A nanobody against a bacterial DUF2147 protein

The chemical problem at this site was that greasy and charged side chains lay close together, beside a proline-rich loop. A binder had to cover the nonpolar surface without stranding the charges.

The target was a bacterial DUF2147 domain-containing protein: MFRTLLFLQLVALAVFAGDENVKGRWETFDDETGKAKSIIRLYVEKGELKGAVDSLLPWPGKSPDRVCEECSDERKGKPIRGMTVLWGMKSHGSSWEDGRILDPGNGKIYRCKLTISQDGKTLTVRGFIGFSLLGRSQQWKRVE

The starting nanobody was: EVQLVESGGGLVQAGGSLRLSCVASGITSGLTLVAWYRQPPGNERDWVATITPRQTAYADSVKGRFTVSRDNAKNTLYLQMNSLEPEDTATYYCWDVLRNIWGQGTLVTVSS

Predicted starting complex, target first:
Amino acid sequence: MFRTLLFLQLVALAVFAGDENVKGRWETFDDETGKAKSIIRLYVEKGELKGAVDSLLPWPGKSPDRVCEECSDERKGKPIRGMTVLWGMKSHGSSWEDGRILDPGNGKIYRCKLTISQDGKTLTVRGFIGFSLLGRSQQWKRVE
Amino acid sequence: EVQLVESGGGLVQAGGSLRLSCVASGITSGLTLVAWYRQPPGNERDWVATITPRQTAYADSVKGRFTVSRDNAKNTLYLQMNSLEPEDTATYYCWDVLRNIWGQGTLVTVSS
């Protein structure tokens, strides 16, 4: 009886904690320059973790009103601000896996895995084509 | 609710200096991702400067003359404007990029 009650409590805590630790606003960075690029809002909708571009930081030659010129789907020519760029993520214990991420700068869609740091302030975002062996990783920083 | 209020604008002769302030209220985490814009009379808003915790950048037209800074304890963003030119005449706005909130603007007029 005691073991059964403990398992029920652990399951409930794990589900609740997993959803809450990645939600919020995250600062992203340009791979080449290291400059802050965007704010991505991560949220859960019907059990799926999604991400949308809340805002774009203005830099020389980088209007916050720019569009996805390189996108090859219905997002081509659409404003990047407000765009869903991360979707299909499934919770996997302490990570989120099996999702997709769009890079609006080059229009490419990658398979995606997320891992959050122990302090909850850094999100490791691994984007890859096919297998993860040669994938690229970025670190996003929690803003709020 | 969050509000941004710019101040420090006014009339100044060419070659002069002004320091603009942008004070935020209703913010608990400070101003971290912010920009200055300006709107010359009869024109669109132009980007002036960006400041984040790690980086700053300036439009070419103001590099070397303008300096952006931040005091998070006071929730205040500053724009120090030196060597002002008549072309700097505009209403200056601060923008909290994270929250997508604009201030009301402060007018700077540079006479020749």

All the structures and effects I describe were computed from predicted interfaces, and none was measured. Numbering runs sequentially along each chain, without an antibody scheme, and residues are the binder's unless assigned to the target. Each mutant was made from the best design so far, which I call the parent sequence.

Mutant 1. We begin in CDR2, with R54→S and Q55→G. R54 had formed a salt bridge with target E27, and Q55 had hydrogen-bonded to the backbone of target G34 and A36. Predicted binding strength was far lower than for the parent sequence. No reliable complex emerged, perhaps because two polar anchors went at once.

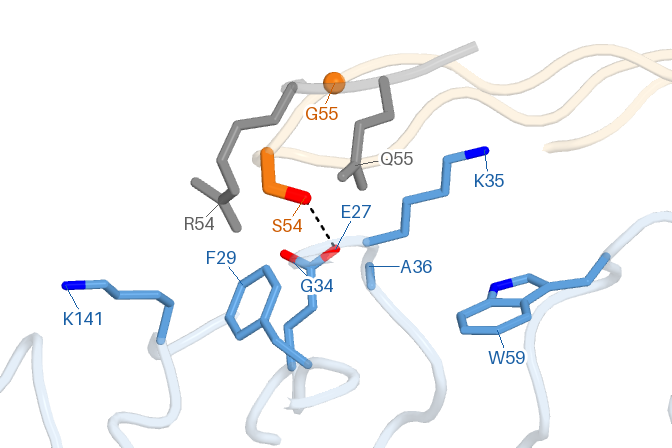
R54→S and Q55→G near target E27, G34 and A36, with old side chains gray, new ones orange and target residues blue. Dashes in these pictures mark polar contacts in a single prediction; the text goes by what most predictions agree on, which may be fewer bonds.

Mutant 2. S29→L, T52→A and Y58→L came together. T52 had rested against target W59, while S29 and Y58 had only grazed the target. Predicted recognition was poorer than with the parent sequence. Neither leucine found a steady partner and A52 left target W59, so lost packing may explain the decline.

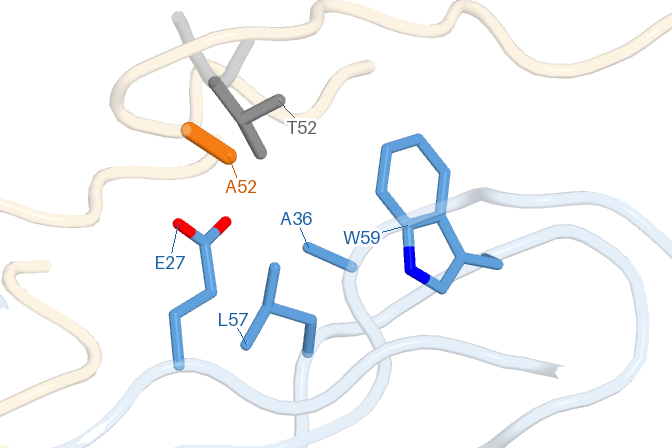
T52→A with target E27, L57 and W59.

Mutant 3. This combined L33→F, T52→S and Q55→G. In CDR1, L33 had contacted target I39 and L57; the other two had touched target W59. When modeled, the complex was destabilized. The binder shifted, F33 reached only target L57, and T50 lost its hydrogen bond to the target's P58 backbone. The smaller CDR2 residues, now out of contact, may have left that loop unsupported.

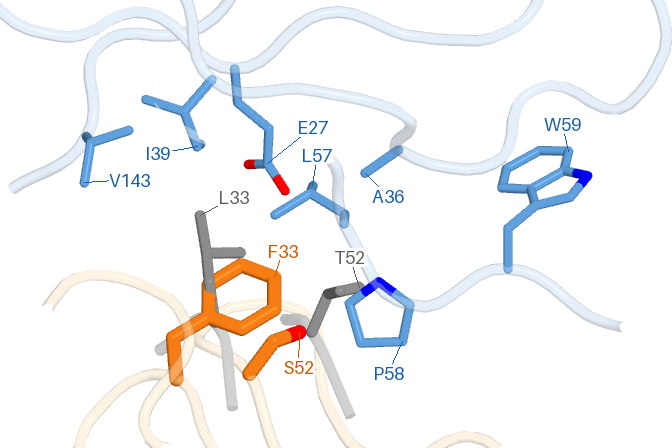
L33→F and T52→S with target I39, L57 and W59.

Mutant 4. P53→R and N100→D replaced two residues without steady target contacts. Carrying them, the nanobody was predicted to be a stronger binder, and it became the parent sequence. R53 formed a salt bridge with target E27, and D100, in CDR3, another with target R81. Complementary charges probably helped, though I cannot divide the credit.

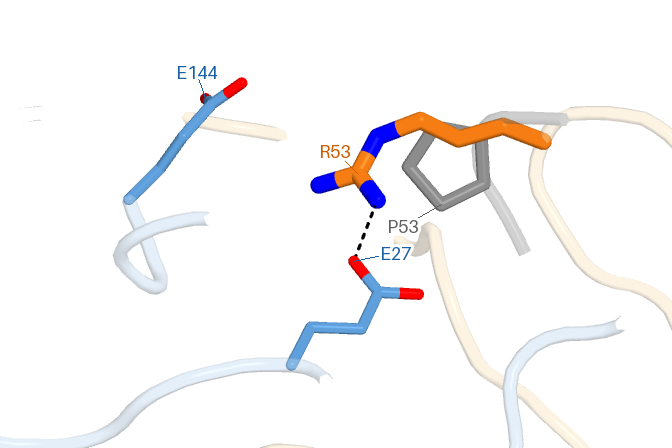
P53→R with target E27 and E144.

Mutant 5. The changes were A57→W, L98→W and R99→D. A57 had lain against target W59 and P60, L98 against target I39 and V143, and R99 had brushed target R25. The predicted complex was far looser than with the parent sequence. No dependable structure resulted; two bulky indoles may simply have lacked room.

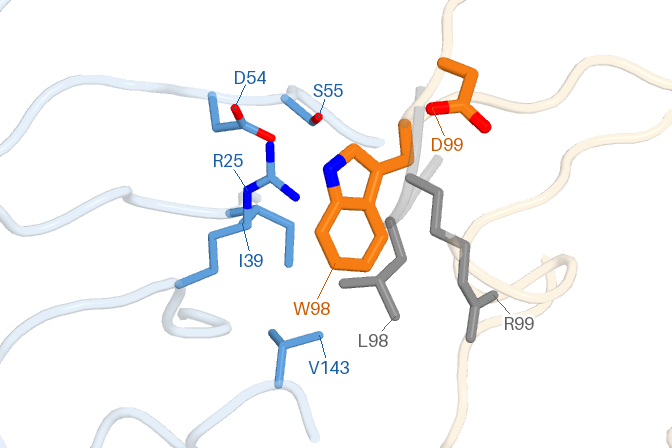
L98→W and R99→D with target R25, I39 and V143.

Mutant 6. Here we had L33→Y, W95→R and L98→V. L33 and L98 had shared target I39, and W95 had covered target P58 and P64. These changes left the predicted hold looser. The binder sat differently, with Y33 hydrogen-bonded to the target's L56 backbone, R95 paired with target D65, and V98 disengaged. New polar bonds apparently did not repay the lost packing.

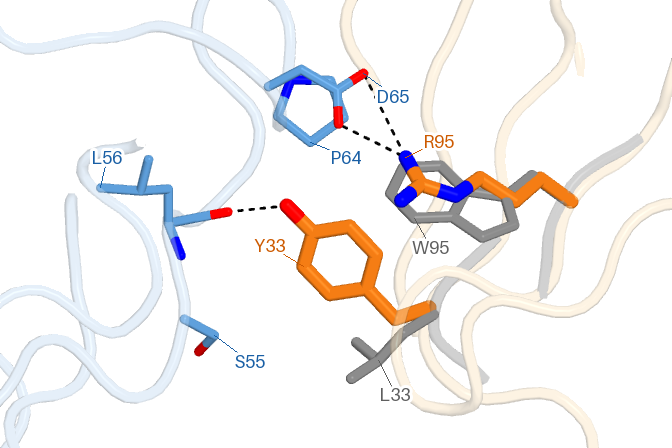
L33→Y and W95→R with target L56, P64 and D65, the old binder laid onto the new pose.

Mutant 7. T56→E accompanied D100→S. T56 had skimmed target W59, and D100 had paired with target R81. Computed binding strength fell far below that of the parent sequence. E56 remained marginal, S100 made no steady contact, and L98 lost target I39. The missing salt bridge was my main suspect.

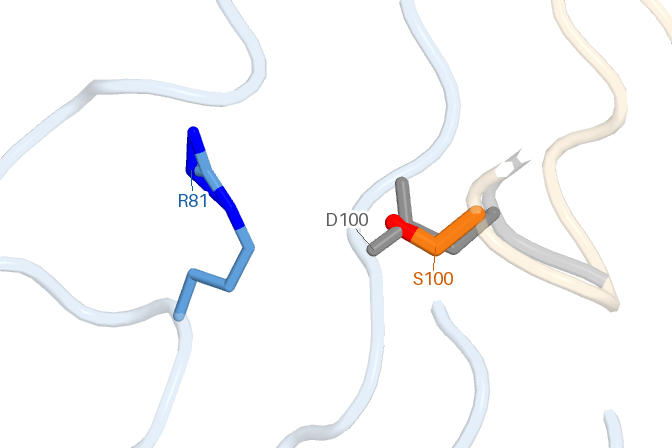
D100→S with target R81.

Mutant 8. S29→L returned, with L33→V. S29 had grazed target E144, and L33 had touched target E27, I39 and L57. Modeled recognition was much poorer. L29 found no partner, V33 kept only target L57, and R53 lost its salt bridge. Valine was probably too short to span this patch.

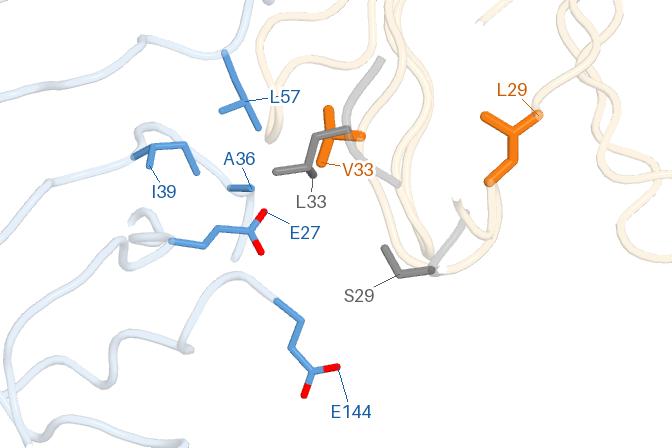
L33→V and S29→L with target E27, I39, L57 and E144.

Mutant 9. L33→F was paired with Q55→N. L33 had those same three partners, and Q55 had lain against target K35 and W59. In the model the complex was stabilized, making this the parent sequence. F33 kept all three and added target V143, N55 preserved glutamine's contacts, and R53 gained a hydrogen bond to the target's R142 backbone. The ring seemingly filled the patch better, although mutant 3 showed that its company mattered.

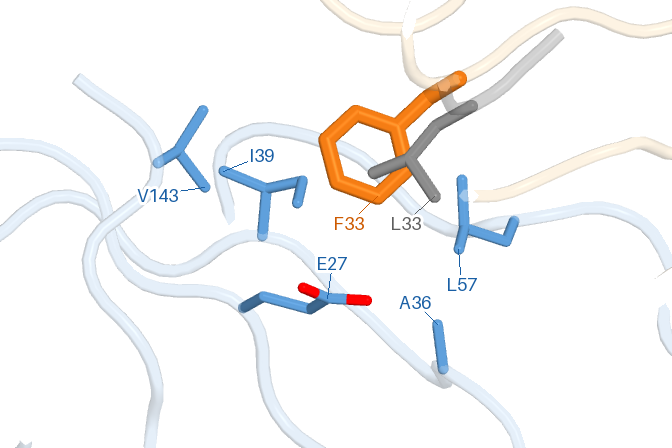
L33→F with target E27, I39, L57 and V143.

Mutant 10. Next came R53→S, W95→M and R99→S. R53 had held target E27 and R142, W95 had covered target P58 and P64, and R99 had hardly touched the target. This was predicted to be a much weaker binder. S53 managed only a hydrogen bond to target E27, M95 and S99 made no steady contact, and R54 approached the like-charged target K141. Losing both a charge pair and a broad ring probably hurt.

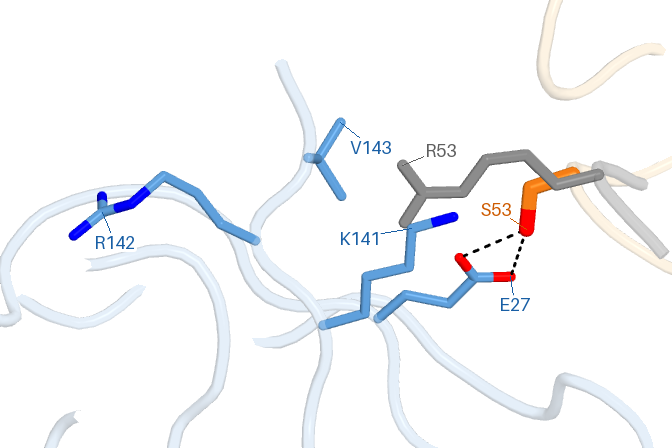
R53→S with target E27, K141 and R142.

Mutant 11. This carried S29→F, R54→H and L98→M. S29 had hydrogen-bonded to target E144, R54 had by now no steady partner, and L98 had contacted target R25, I39 and V143. The predicted complex was about as tight as before, and the parent sequence stayed. F29 and H54 lay idle, while M98 lost target I39 and a backbone hydrogen bond but reached target E144, perhaps in compensation.

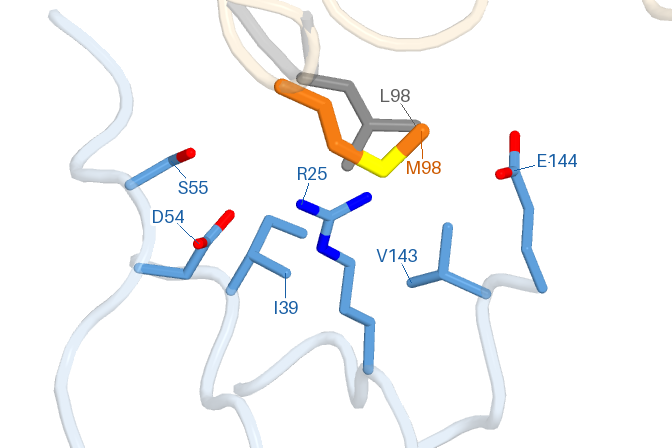
L98→M with target R25, I39, V143 and E144.

Mutant 12. R53→L came with V97→I. R53 had engaged target E27 and R142; V97 had touched target L57 and hydrogen-bonded through its backbone to target S55. The modeled hold became looser. I97 kept only target L57, and L53 merely brushed target E27. Leucine could not pair with that carboxylate, a likely cause.

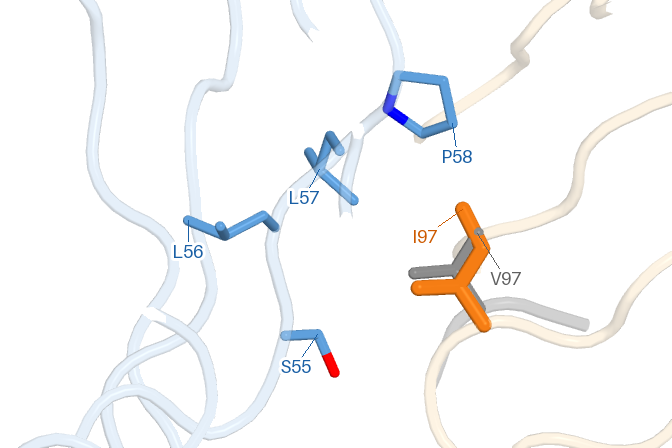
V97→I with target S55 and L57.

Mutant 13. The pair was F33→V and A57→F. F33 had spanned target E27, I39, L57 and V143, and A57 had met target W59 and P60. Predicted binding strength was far lower. With no trustworthy structure, I could only suspect a gap at 33 and crowding at 57.

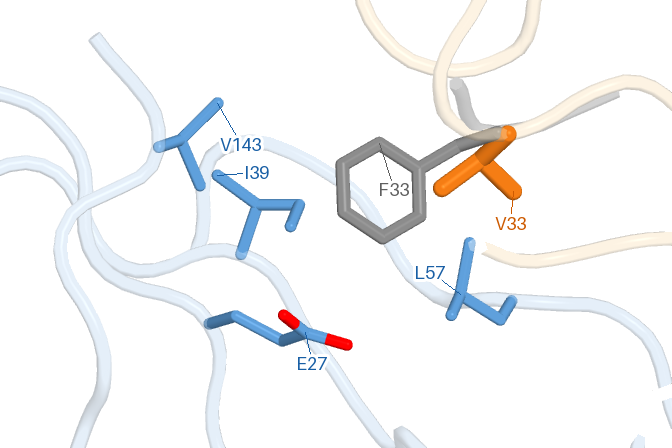
F33→V with target I39, L57 and V143, the mutant laid onto the earlier design's pose.

Mutant 14. This joined V34→G, A57→I and V97→I. V34 had no steady target contact, A57 had touched target W59 and P60, and V97 had met target S55 and L57. Predicted recognition improved, and this became the parent sequence. I57 kept alanine's partners and added target K35, I97 contacted only target L57, and G34 touched nothing steadily. Isoleucine's reach at 57 plausibly helped, even though T50 and T52 lost some loop packing.

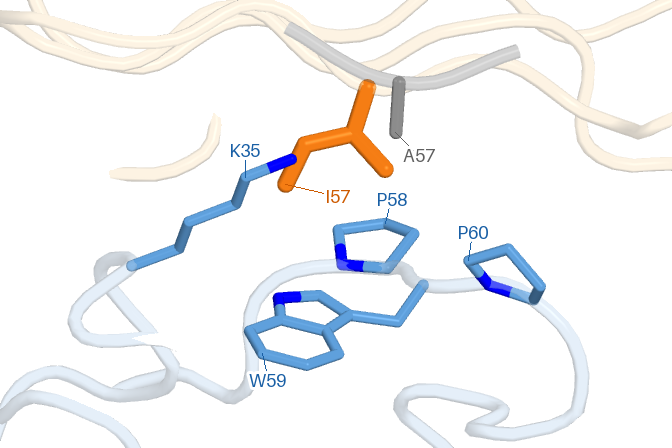
A57→I with target K35, W59 and P60.

Mutant 15. F33→V and W95→F changed the ring over target I39, L57 and V143 and the ring over target P58 and P64. When modeled, the complex was greatly destabilized. V33 scarcely reached its patch and F95 had no steady partner. T52 gained a hydrogen bond to target E27, apparently too little to offset two smaller side chains.

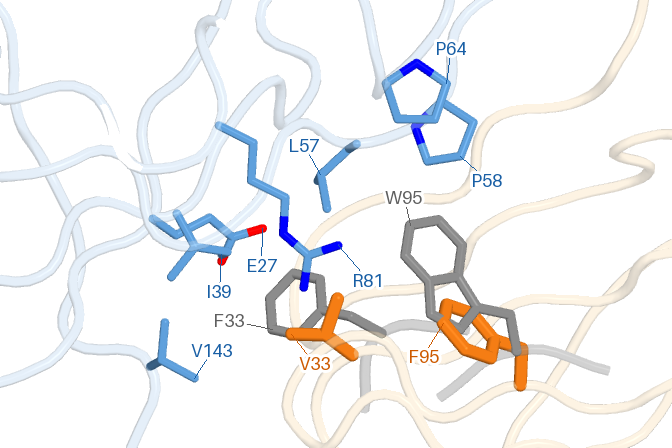
F33→V and W95→F with target I39, L57, P58, P64 and V143.

Mutant 16. N55→L came with L98→M. N55 had touched target K35, and L98 target R25, I39 and V143. The result was predicted to be a far weaker binder. L55 still met target K35, while M98 lost target I39 and its backbone hydrogen bond. Since mutant 11 had tolerated methionine, suspicion fell on L55, but the contacts did not explain so large a drop.

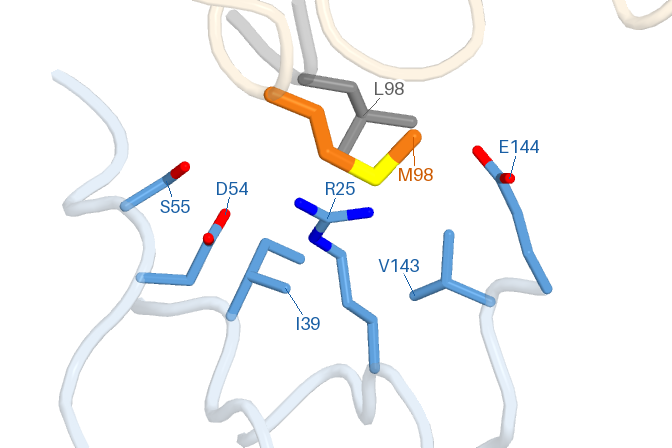
L98→M with target R25, I39 and V143.

Mutant 17. F33→I and R53→Y changed two residues that had shared target E27. The computed complex was far looser than with the parent sequence. I33 retained target I39 and V143 but lost target E27 and L57, and Y53 only grazed target E27. Reduced coverage and the missing charge probably both contributed.

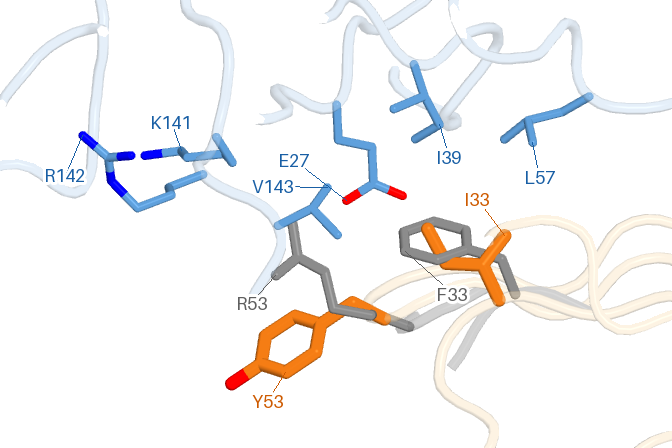
F33→I and R53→Y with target E27, I39, L57 and V143.

Mutant 18. The changes were F33→L, I57→L and I97→L. F33 and I97 had shared target L57, while binder I57 had contacted target K35, W59 and P60. The predicted hold was far looser, and no credible complex emerged. All three positions stayed nonpolar, so shape may have mattered as much as greasiness.

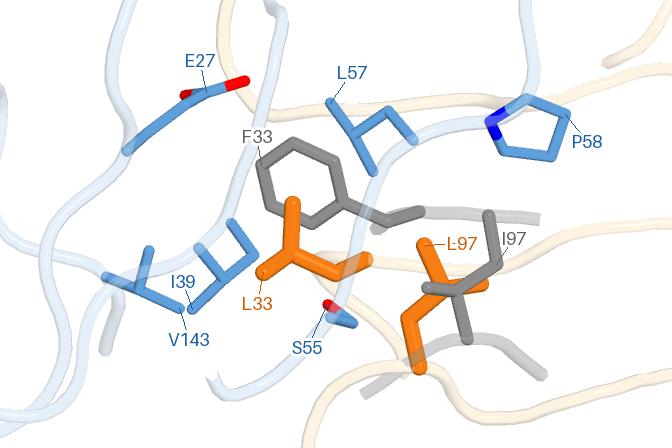
F33→L and I97→L with target I39, L57 and V143.

The best design was therefore mutant 14, carrying L33→F, V34→G, P53→R, Q55→N, A57→I, V97→I and N100→D. Its interface was modeled with confidence, and its predicted binding was far better than at the start.

Its sequence was: EVQLVESGGGLVQAGGSLRLSCVASGITSGLTFGAWYRQPPGNERDWVATITRRNTIYADSVKGRFTVSRDNAKNTLYLQMNSLEPEDTATYYCWDILRDIWGQGTLVTVSS

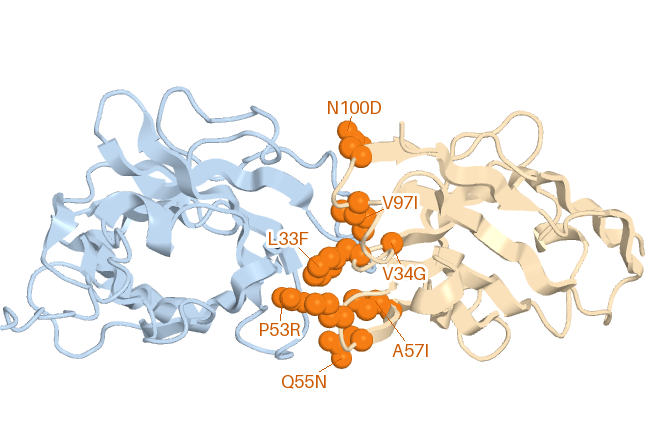
The whole final complex, with the target pale blue, the binder pale orange and side chains that differ from the start as orange spheres.

So what did this target want? No change was tested alone, but the predictions favored well-fitted nonpolar side chains supported by two charge pairs. Phenylalanine at 33 and leucine at 98 covered target I39 and V143, with F33 and I97 meeting target L57. The target's proline-rich loop took tryptophan at 95, isoleucine at 57, the framework rings Y37 and W47, and a hydrogen bond from T50. Arginine at 53 answered target E27, aspartate at 100 answered target R81, and asparagine at 55 sat beside target K35.

The predictions disfavored mutants that removed either charge, shrank 33, 52 or 95, put an aromatic ring at 57, or placed glycine or leucine at 55.